The target is a thioredoxin family protein from Haloferacales.

Target sequence: MTVRLKDFYADWCGPCKTQDPILEDLEGDYPDVSFEKVNVDEEQDVANQYQVRSLPTVVVENEDGVVDRFVGVTQREDIEDALKQAGA

Starting minibinder sequence: GLEPFRRVREYLLREGGYILADRVFEVMRLVRSEGISSLEEAMRKYENEDEIRIVLEKVARIYRRLQ

Structure prediction before any mutation:
């Protein structure tokens, strides 16, 4: 399974800065997962495709589609569970 | 006035920029609640507040394009 994590953010989003170190730590532990940052002000079409309306939003997906999504600052444990469910 | 905020929000809603449109509205409400009556005044007041300054700069840039 190709596992991807999309981190939807904006430069004006304070809570997104709280989310960043959590995702950075996870990325270090999951080198086979593709961690993608999506700036919603620059990639409106991607944000709309994923129906993202609040920030931060994390989406975990694999070849079968979206496995889970998290709105708001989300702790490592919940994201890690979704990564494992997706095949990481 | 605060017309630039309204015009930019309308443009963003038409173009599918919903997240920024909502944020623009929030910042307009903040600016209004502080008794600020223009985008230029807001930009001076919030020049050192990154989360608000970045939004104001986007409003100014988009509004200029709409002219």
């Amino acid at each position: 399974m190709t596992v991807r994590l999309k981190d939807f953010y904006a430069d004006w989003c304070g809570p997104c800065k709280t989310q960043d170190p959590i995702l950075e730590d996870l990325e270090g532990d999951y080198p086979d997962v593709s961690f993608e940052k999506v700036n919603v002000d620059e990639e409106q079409d991607v944000a709309n495709q994923y129906q993202v309306r609040s920030l931060p939003t994390v989406v975990v997906e694999n070849e079968d589609g979206v496995v889970d999504r998290f709105v708001g600052v989300t702790q490592r444990e919940d994201i890690e569970d979704a990564l494992k469910q997706a095949g990481a | 006035g605060l017309e630039p905020f309204r015009r930019v929000r309308e443009y963003l809603l038409r173009e599918g920029g919903y997240i920024l449109a909502d944020r623009v509205f929030e910042v307009m409400r903040l600016v209004r609640s502080e008794g600020i009556s223009s985008l230029e005044e807001a930009m001076r007041k919030y020049e050192n507040e990154d989360e608000i300054r970045i939004v104001l700069e986007k409003v100014a840039r988009i509004y200029r394009r709409l002219q």

Every structure and every effect on binding described here was computed by structure prediction, and none was measured.

## Step 1: Leu20

Histidine in place of the binder's Leu20 was strongly disfavored by the calculation. The leucine, in helix 2, had rested against the target's Asp41, whereas the histidine variant could not be placed reliably on the target. A rigid, polar ring may have fitted this space less well than a branched aliphatic chain. Leucine stayed.

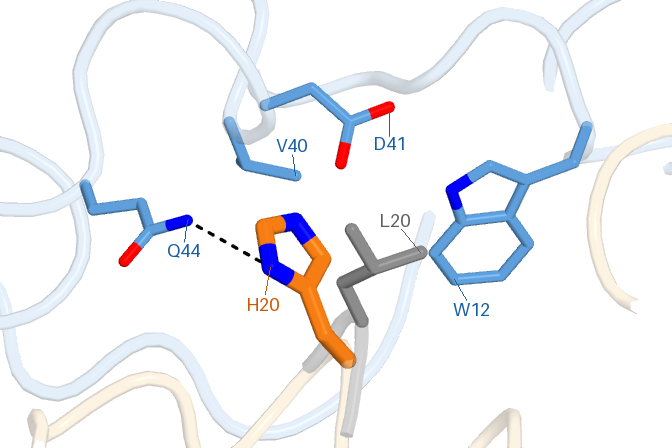
Histidine in place of binder Leu20 near target Trp12, Val40, Asp41 and Gln44, with the old side chain gray, the new one orange and target residues blue. Only one of the repeated predictions is pictured each time, with dashes for its possible hydrogen bonds; the text follows the consensus of the predictions, so the two can differ.

## Step 2: Ile19

Valine in place of Ile19 left predicted binding about the same. From helix 2, the isoleucine lay against a largely nonpolar patch formed by the target's Trp12, Val40, Val52, Arg53 and Leu55. Valine, one carbon smaller, lost touch only with Val52, which suggested that a branched hydrophobic residue could serve without reaching that far. The running best kept isoleucine.

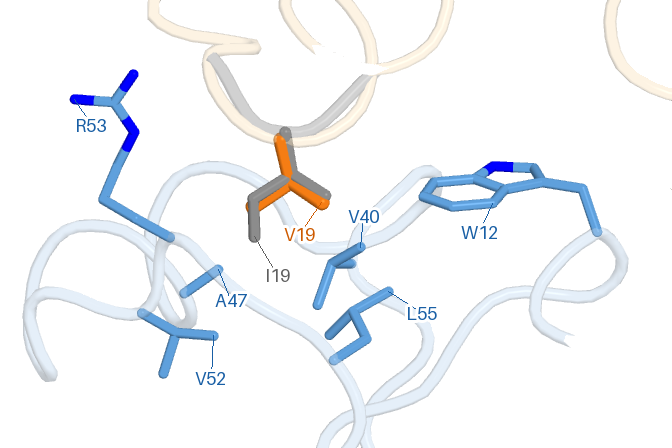
Valine in place of binder Ile19, with target Trp12, Val40, Val52, Arg53 and Leu55.

## Step 3: Met28 and Leu30

Alanine in place of Met28, together with lysine in place of Leu30, produced a predicted gain. Neither of these helix 2 positions touched the target consistently, before or after, so contacts did not explain the result. Alanine and lysine both suit helices, and the effect may have come through the binder's own fold, but neither could be credited alone. Both were carried forward.

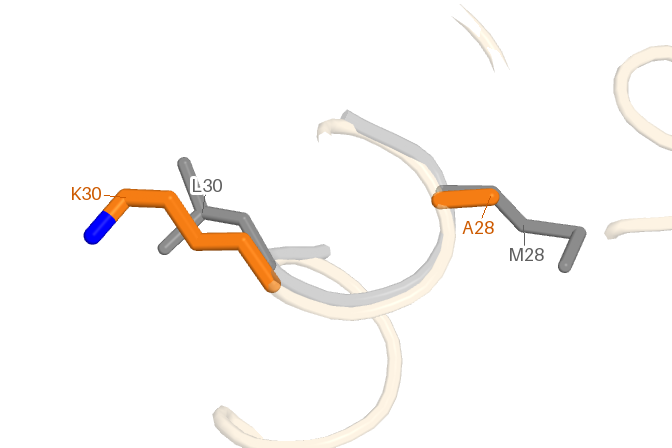
Alanine and lysine in place of binder Met28 and Leu30, with no target residue close enough to be drawn.

## Step 4: Glu51

With alanine in place of Glu51, the design came out far behind in the prediction. In the running best, this helix 4 glutamate lay against the target's Trp12 and Gly14. Alanine only grazed Trp12 and lost Gly14. Even a charged side chain has methylene groups that can cover a surface, and removing that reach probably contributed to the loss. Glutamate was retained.

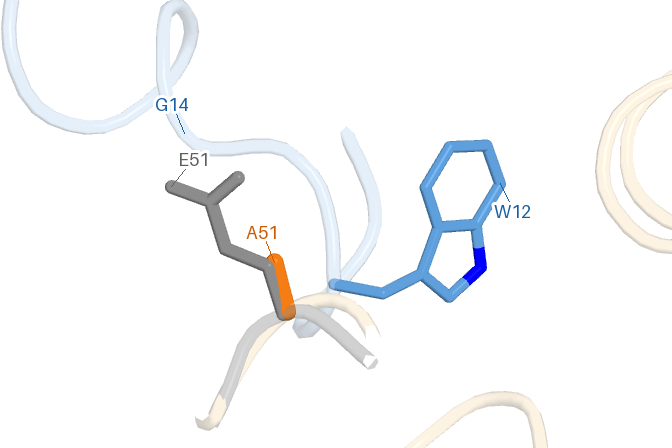
Alanine in place of binder Glu51, with target Trp12 and Gly14.

## Step 5: Lys58

Glutamate in place of Lys58 was predicted to weaken binding greatly. The lysine, in helix 4, had lain along the target's Asp41 and formed a salt bridge with it. After the mutation, no dependable binding arrangement emerged. Reversing the charge would have set two carboxylates side by side, likely turning attraction into repulsion. The mutation was dropped.

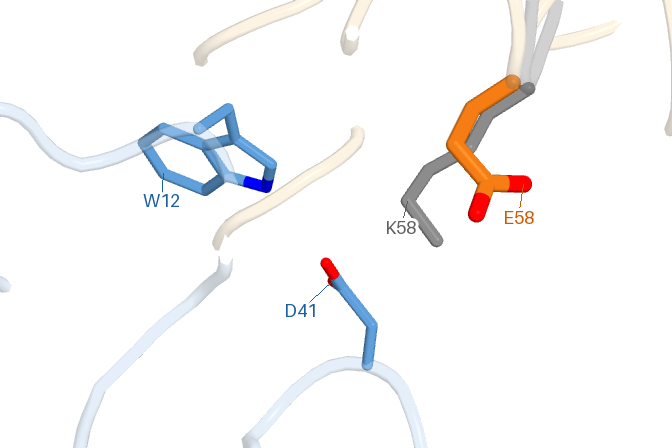
Glutamate in place of binder Lys58, with target Trp12 and Asp41.

## Step 6: Val55

For phenylalanine in place of the binder's Val55, the predicted effect was strongly negative. Both side chains touched the target's Trp12 from helix 4, so the contact partner alone did not account for the difference. Aromatic rings can pair well, but here the extra bulk may have crowded the tryptophan. Valine remained in the running best.

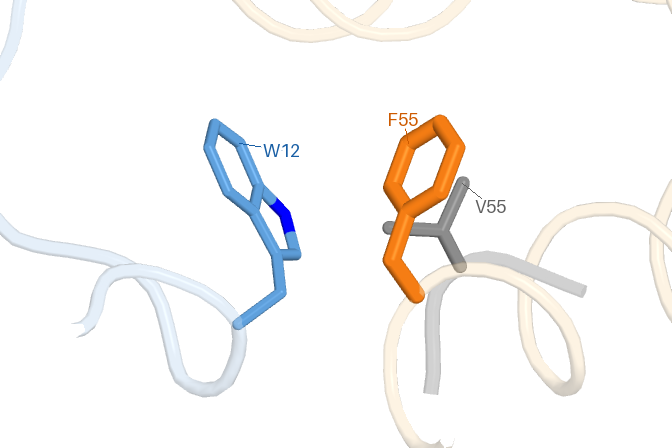
Phenylalanine in place of binder Val55, with target Trp12.

## Step 7: Arg23

Tyrosine in place of Arg23 brought a large predicted loss. The helix 2 arginine had leaned on the target's Trp12, while the tyrosine variant's position on the target was uncertain. Arginine can bend along an indole ring and offer it a positive charge, and a stiff, neutral tyrosine may have been unable to substitute. Arginine stayed.

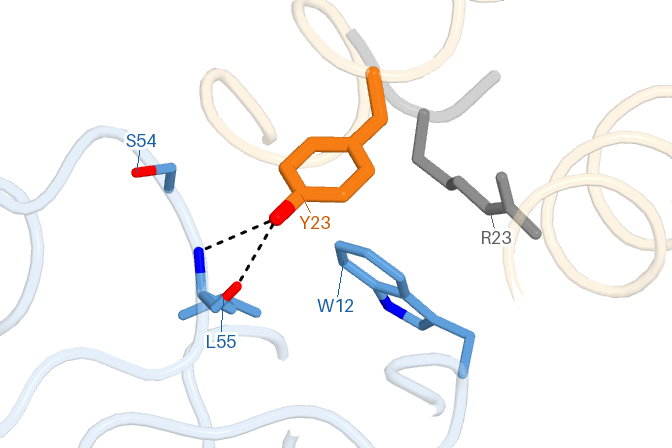
Tyrosine in place of binder Arg23, with target Trp12, Ser54 and Leu55.

## Step 8: Glu51

Serine in place of Glu51 was disfavored by the calculation. Like alanine, it scarcely reached the target's Trp12 and gave up Gly14. The predicted loss was less severe than with alanine, a difference the contacts did not explain. A small polar group was apparently no replacement for the longer glutamate, which was kept.

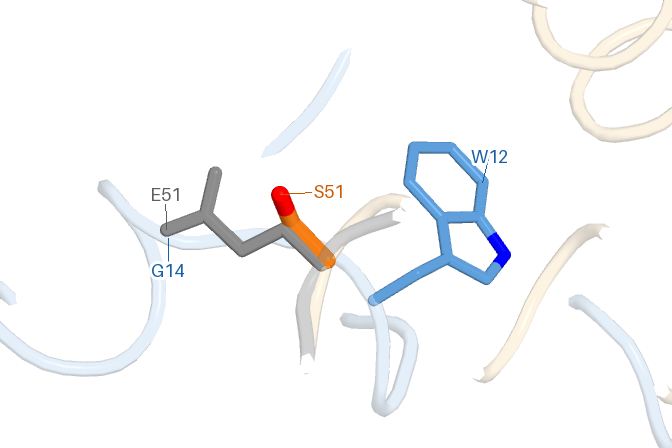
Serine in place of binder Glu51, with target Trp12 and Gly14.

## Step 9: Glu51

Asparagine in place of Glu51 was predicted to weaken binding sharply. It kept contact with the target's Trp12 and added a hydrogen bond to the target's Lys17, but lost Gly14. Touching the tryptophan was therefore not enough. Alanine, serine and asparagine all lacked glutamate's length and negative charge, and either property could have mattered. The running best was unchanged.

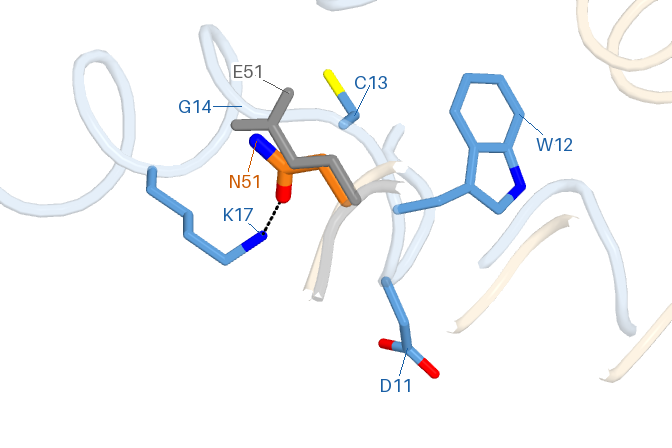
Asparagine in place of binder Glu51, with target Trp12, Gly14 and Lys17.

## Step 10: Ile19 and Glu51

Glutamate in place of Ile19, combined with tyrosine in place of Glu51, came out far behind in the prediction. Isoleucine had covered the target's patch around Trp12, Val40 and Leu55, and Glu51 had met Trp12 and Gly14. The double variant yielded no trustworthy model of the complex. Burying a carboxylate against nonpolar groups is usually costly, but changes at position 51 had already brought predicted losses, so the blame could not be assigned. Neither mutation was kept.

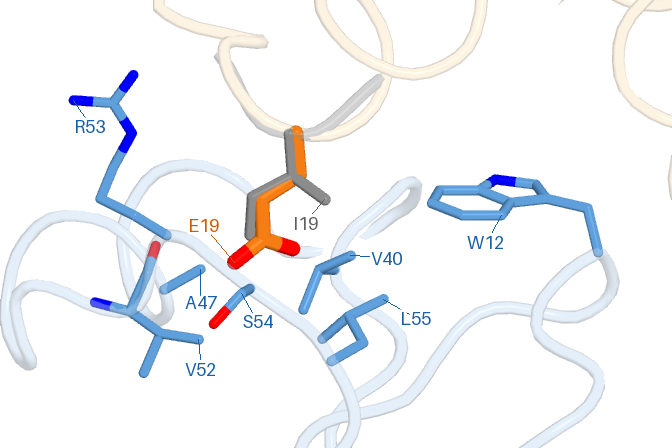
Glutamate in place of binder Ile19, with the variant laid onto the earlier design's pose near target Trp12, Val40, Val52, Arg53 and Leu55.

## Step 11: Val55

Proline in place of the binder's Val55 was favored by the calculation. Proline touched the target's Trp12, as valine had, while a contact between binder Leu20 and Trp12 disappeared. Proline often disrupts helices, yet its compact ring can sit well against an aromatic face. A closer fit or a small adjustment of helix 4 might have explained the predicted gain. This variant became the running best.

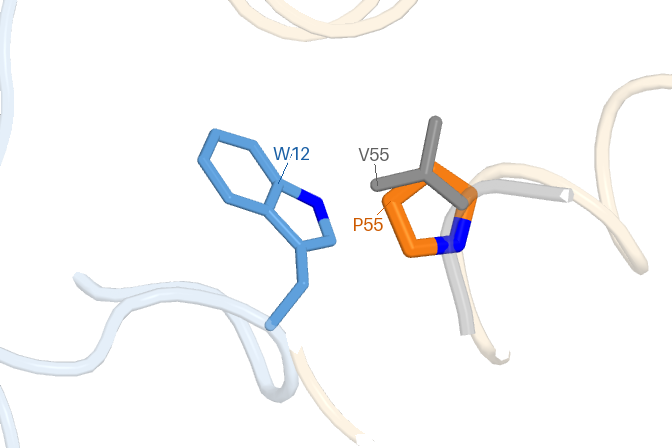
Proline in place of binder Val55, with target Trp12.

## Step 12: Pro55

The predicted effect of leucine in place of the binder's Pro55 was strongly negative. Leucine still met the target's Trp12, but the surrounding contacts shifted: binder Leu20 and Lys58 now touched the tryptophan, and binder Ile54 no longer did. Together with the phenylalanine result, this suggested that larger side chains here disturbed the fit around the indole. Proline was retained.

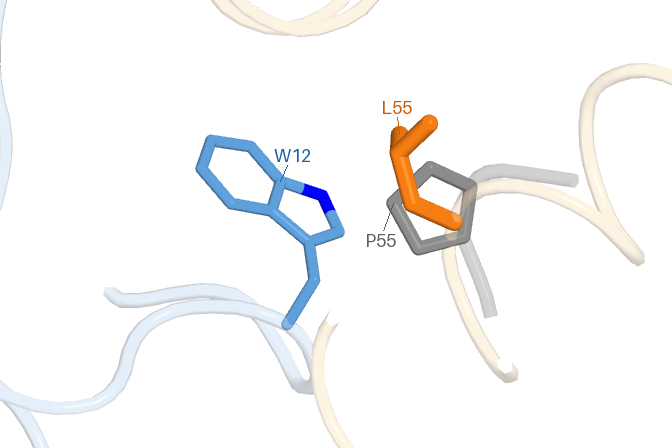
Leucine in place of binder Pro55, with target Trp12.

## Step 13: Leu20

Phenylalanine in place of Leu20 led to a predicted loss. The side chain exchanged its contact with the target's Asp41 for one with Trp12, and a backbone hydrogen bond appeared between binder Glu15 and target Gln44. These additions evidently did not compensate. Since histidine had also been disfavored, ring shape seemed a more general problem here than polarity. Leucine stayed.

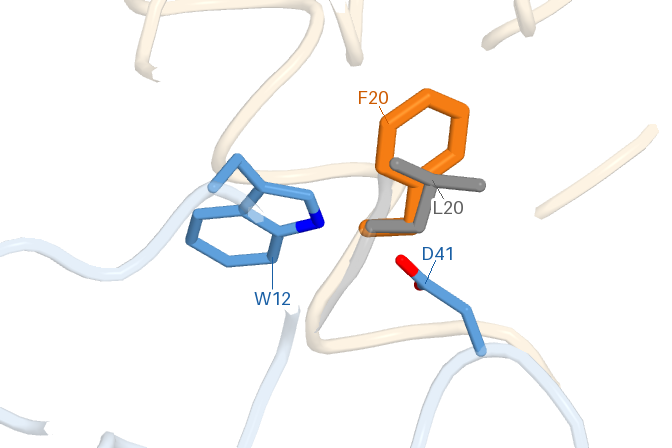
Phenylalanine in place of binder Leu20, with target Trp12 and Asp41.

## Step 14: Tyr18

With asparagine in place of Tyr18, the prediction was essentially unchanged. The helix 2 tyrosine had rested against the target's Asn48 and Arg53. Asparagine gave up that packing and formed a hydrogen bond to Asn48, so this polar part of the target appeared to accept either kind of interaction. Tyrosine remained in the running best.

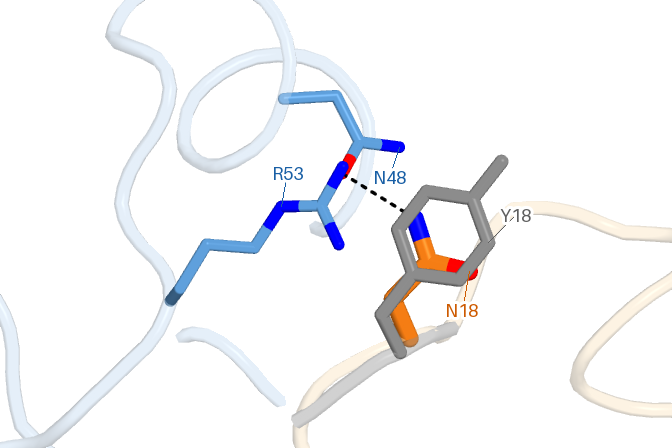
Asparagine in place of binder Tyr18, with target Asn48 and Arg53.

## Step 15: Leu12

Phenylalanine in place of the binder's Leu12 was heavily disfavored by the calculation. Both residues, in helix 1, only brushed the target's Gln44. The visible change lay elsewhere, as binder Lys58 lost its packing and salt bridge with target Asp41. The larger ring may have shifted the binder's helices and pulled that pair apart. The mutation was discarded.

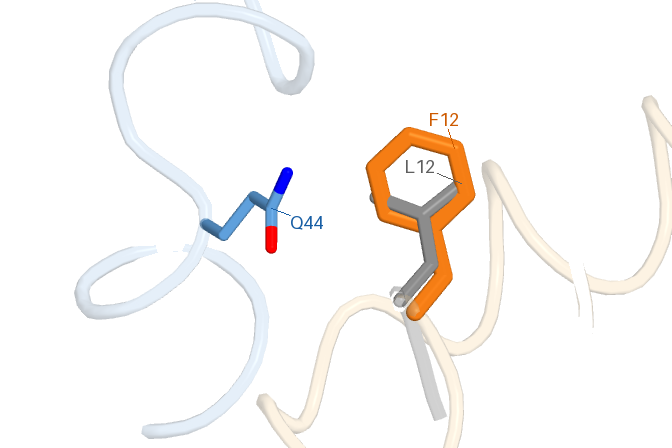
Phenylalanine in place of binder Leu12, with target Gln44.

## Step 16: Gly17

Phenylalanine in place of Gly17 was predicted to strengthen binding. The glycine, in the loop before helix 2, had made only marginal contact with the target's Gln44. The new ring lay against both Asp41 and Gln44, and binder Glu15 gained a backbone hydrogen bond to Gln44. That bond had also appeared in the disfavored variant of step 13, so covering unused surface with the ring seemed the likelier explanation. The mutation was kept.

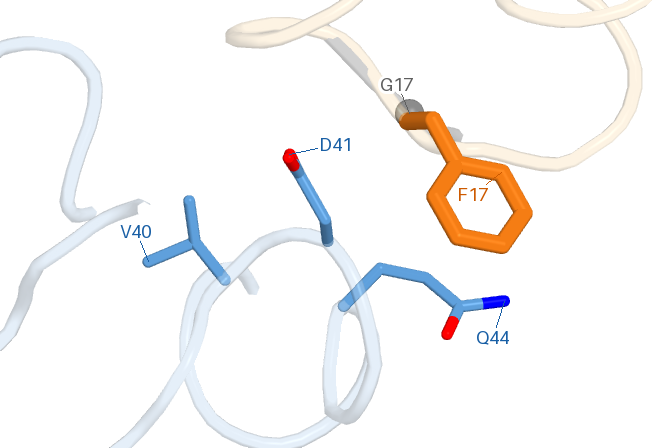
Phenylalanine in place of binder Gly17, with target Val40, Asp41 and Gln44.

## The resulting design

The best design overall carried Phe17, Ala28, Lys30 and Pro55. It came out far ahead of the start in the prediction, and its interface was modelled with confidence.

Final sequence: GLEPFRRVREYLLREGFYILADRVFEVARKVRSEGISSLEEAMRKYENEDEIRIPLEKVARIYRRLQ

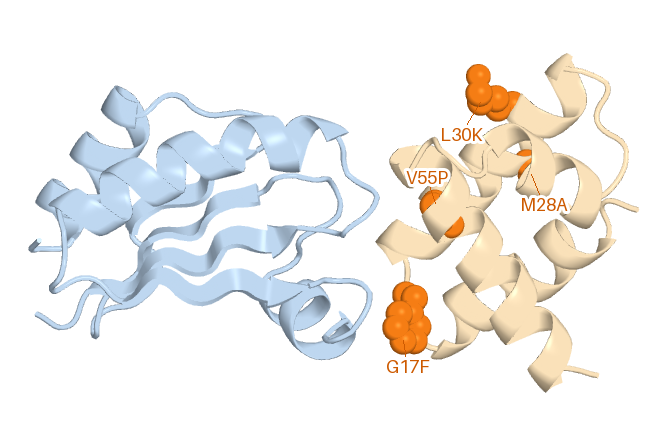
The whole final complex, with the target pale blue, the binder pale orange and the side chains that differ from the start as orange spheres.

## What the target wanted

The predictions favored a close fit around the target's Trp12, provided in the end by binder Ile19, Arg23, Ile54 and Pro55. Position 19 suited a branched hydrophobic residue, either isoleucine or valine. Position 23 preferred arginine to tyrosine, and position 55 did best with compact proline. Binder Glu51, which finally rested against target Gly14, was favored over every shorter, neutral replacement tried.

At the target's Asp41, the calculation favored a positive partner in binder Lys58, aliphatic Leu20 alongside, and a ring at loop position 17 that also covered target Gln44. Backbone hydrogen bonds from binder Glu15 and Gly16 to target Gln44 and Asn48, and a salt bridge from binder Asp22 to target Arg53, completed the modelled interface, though those binder positions were never varied. Position 18 accepted tyrosine or asparagine.

The changes to avoid, according to the predictions, were a negative charge at binder position 58, a shortened side chain at 51, the larger leucine or phenylalanine at 55, and aromatic rings at 12, 20 or 23. Added bulk was favored only at position 17, where a glycine had left nearby target surface uncovered.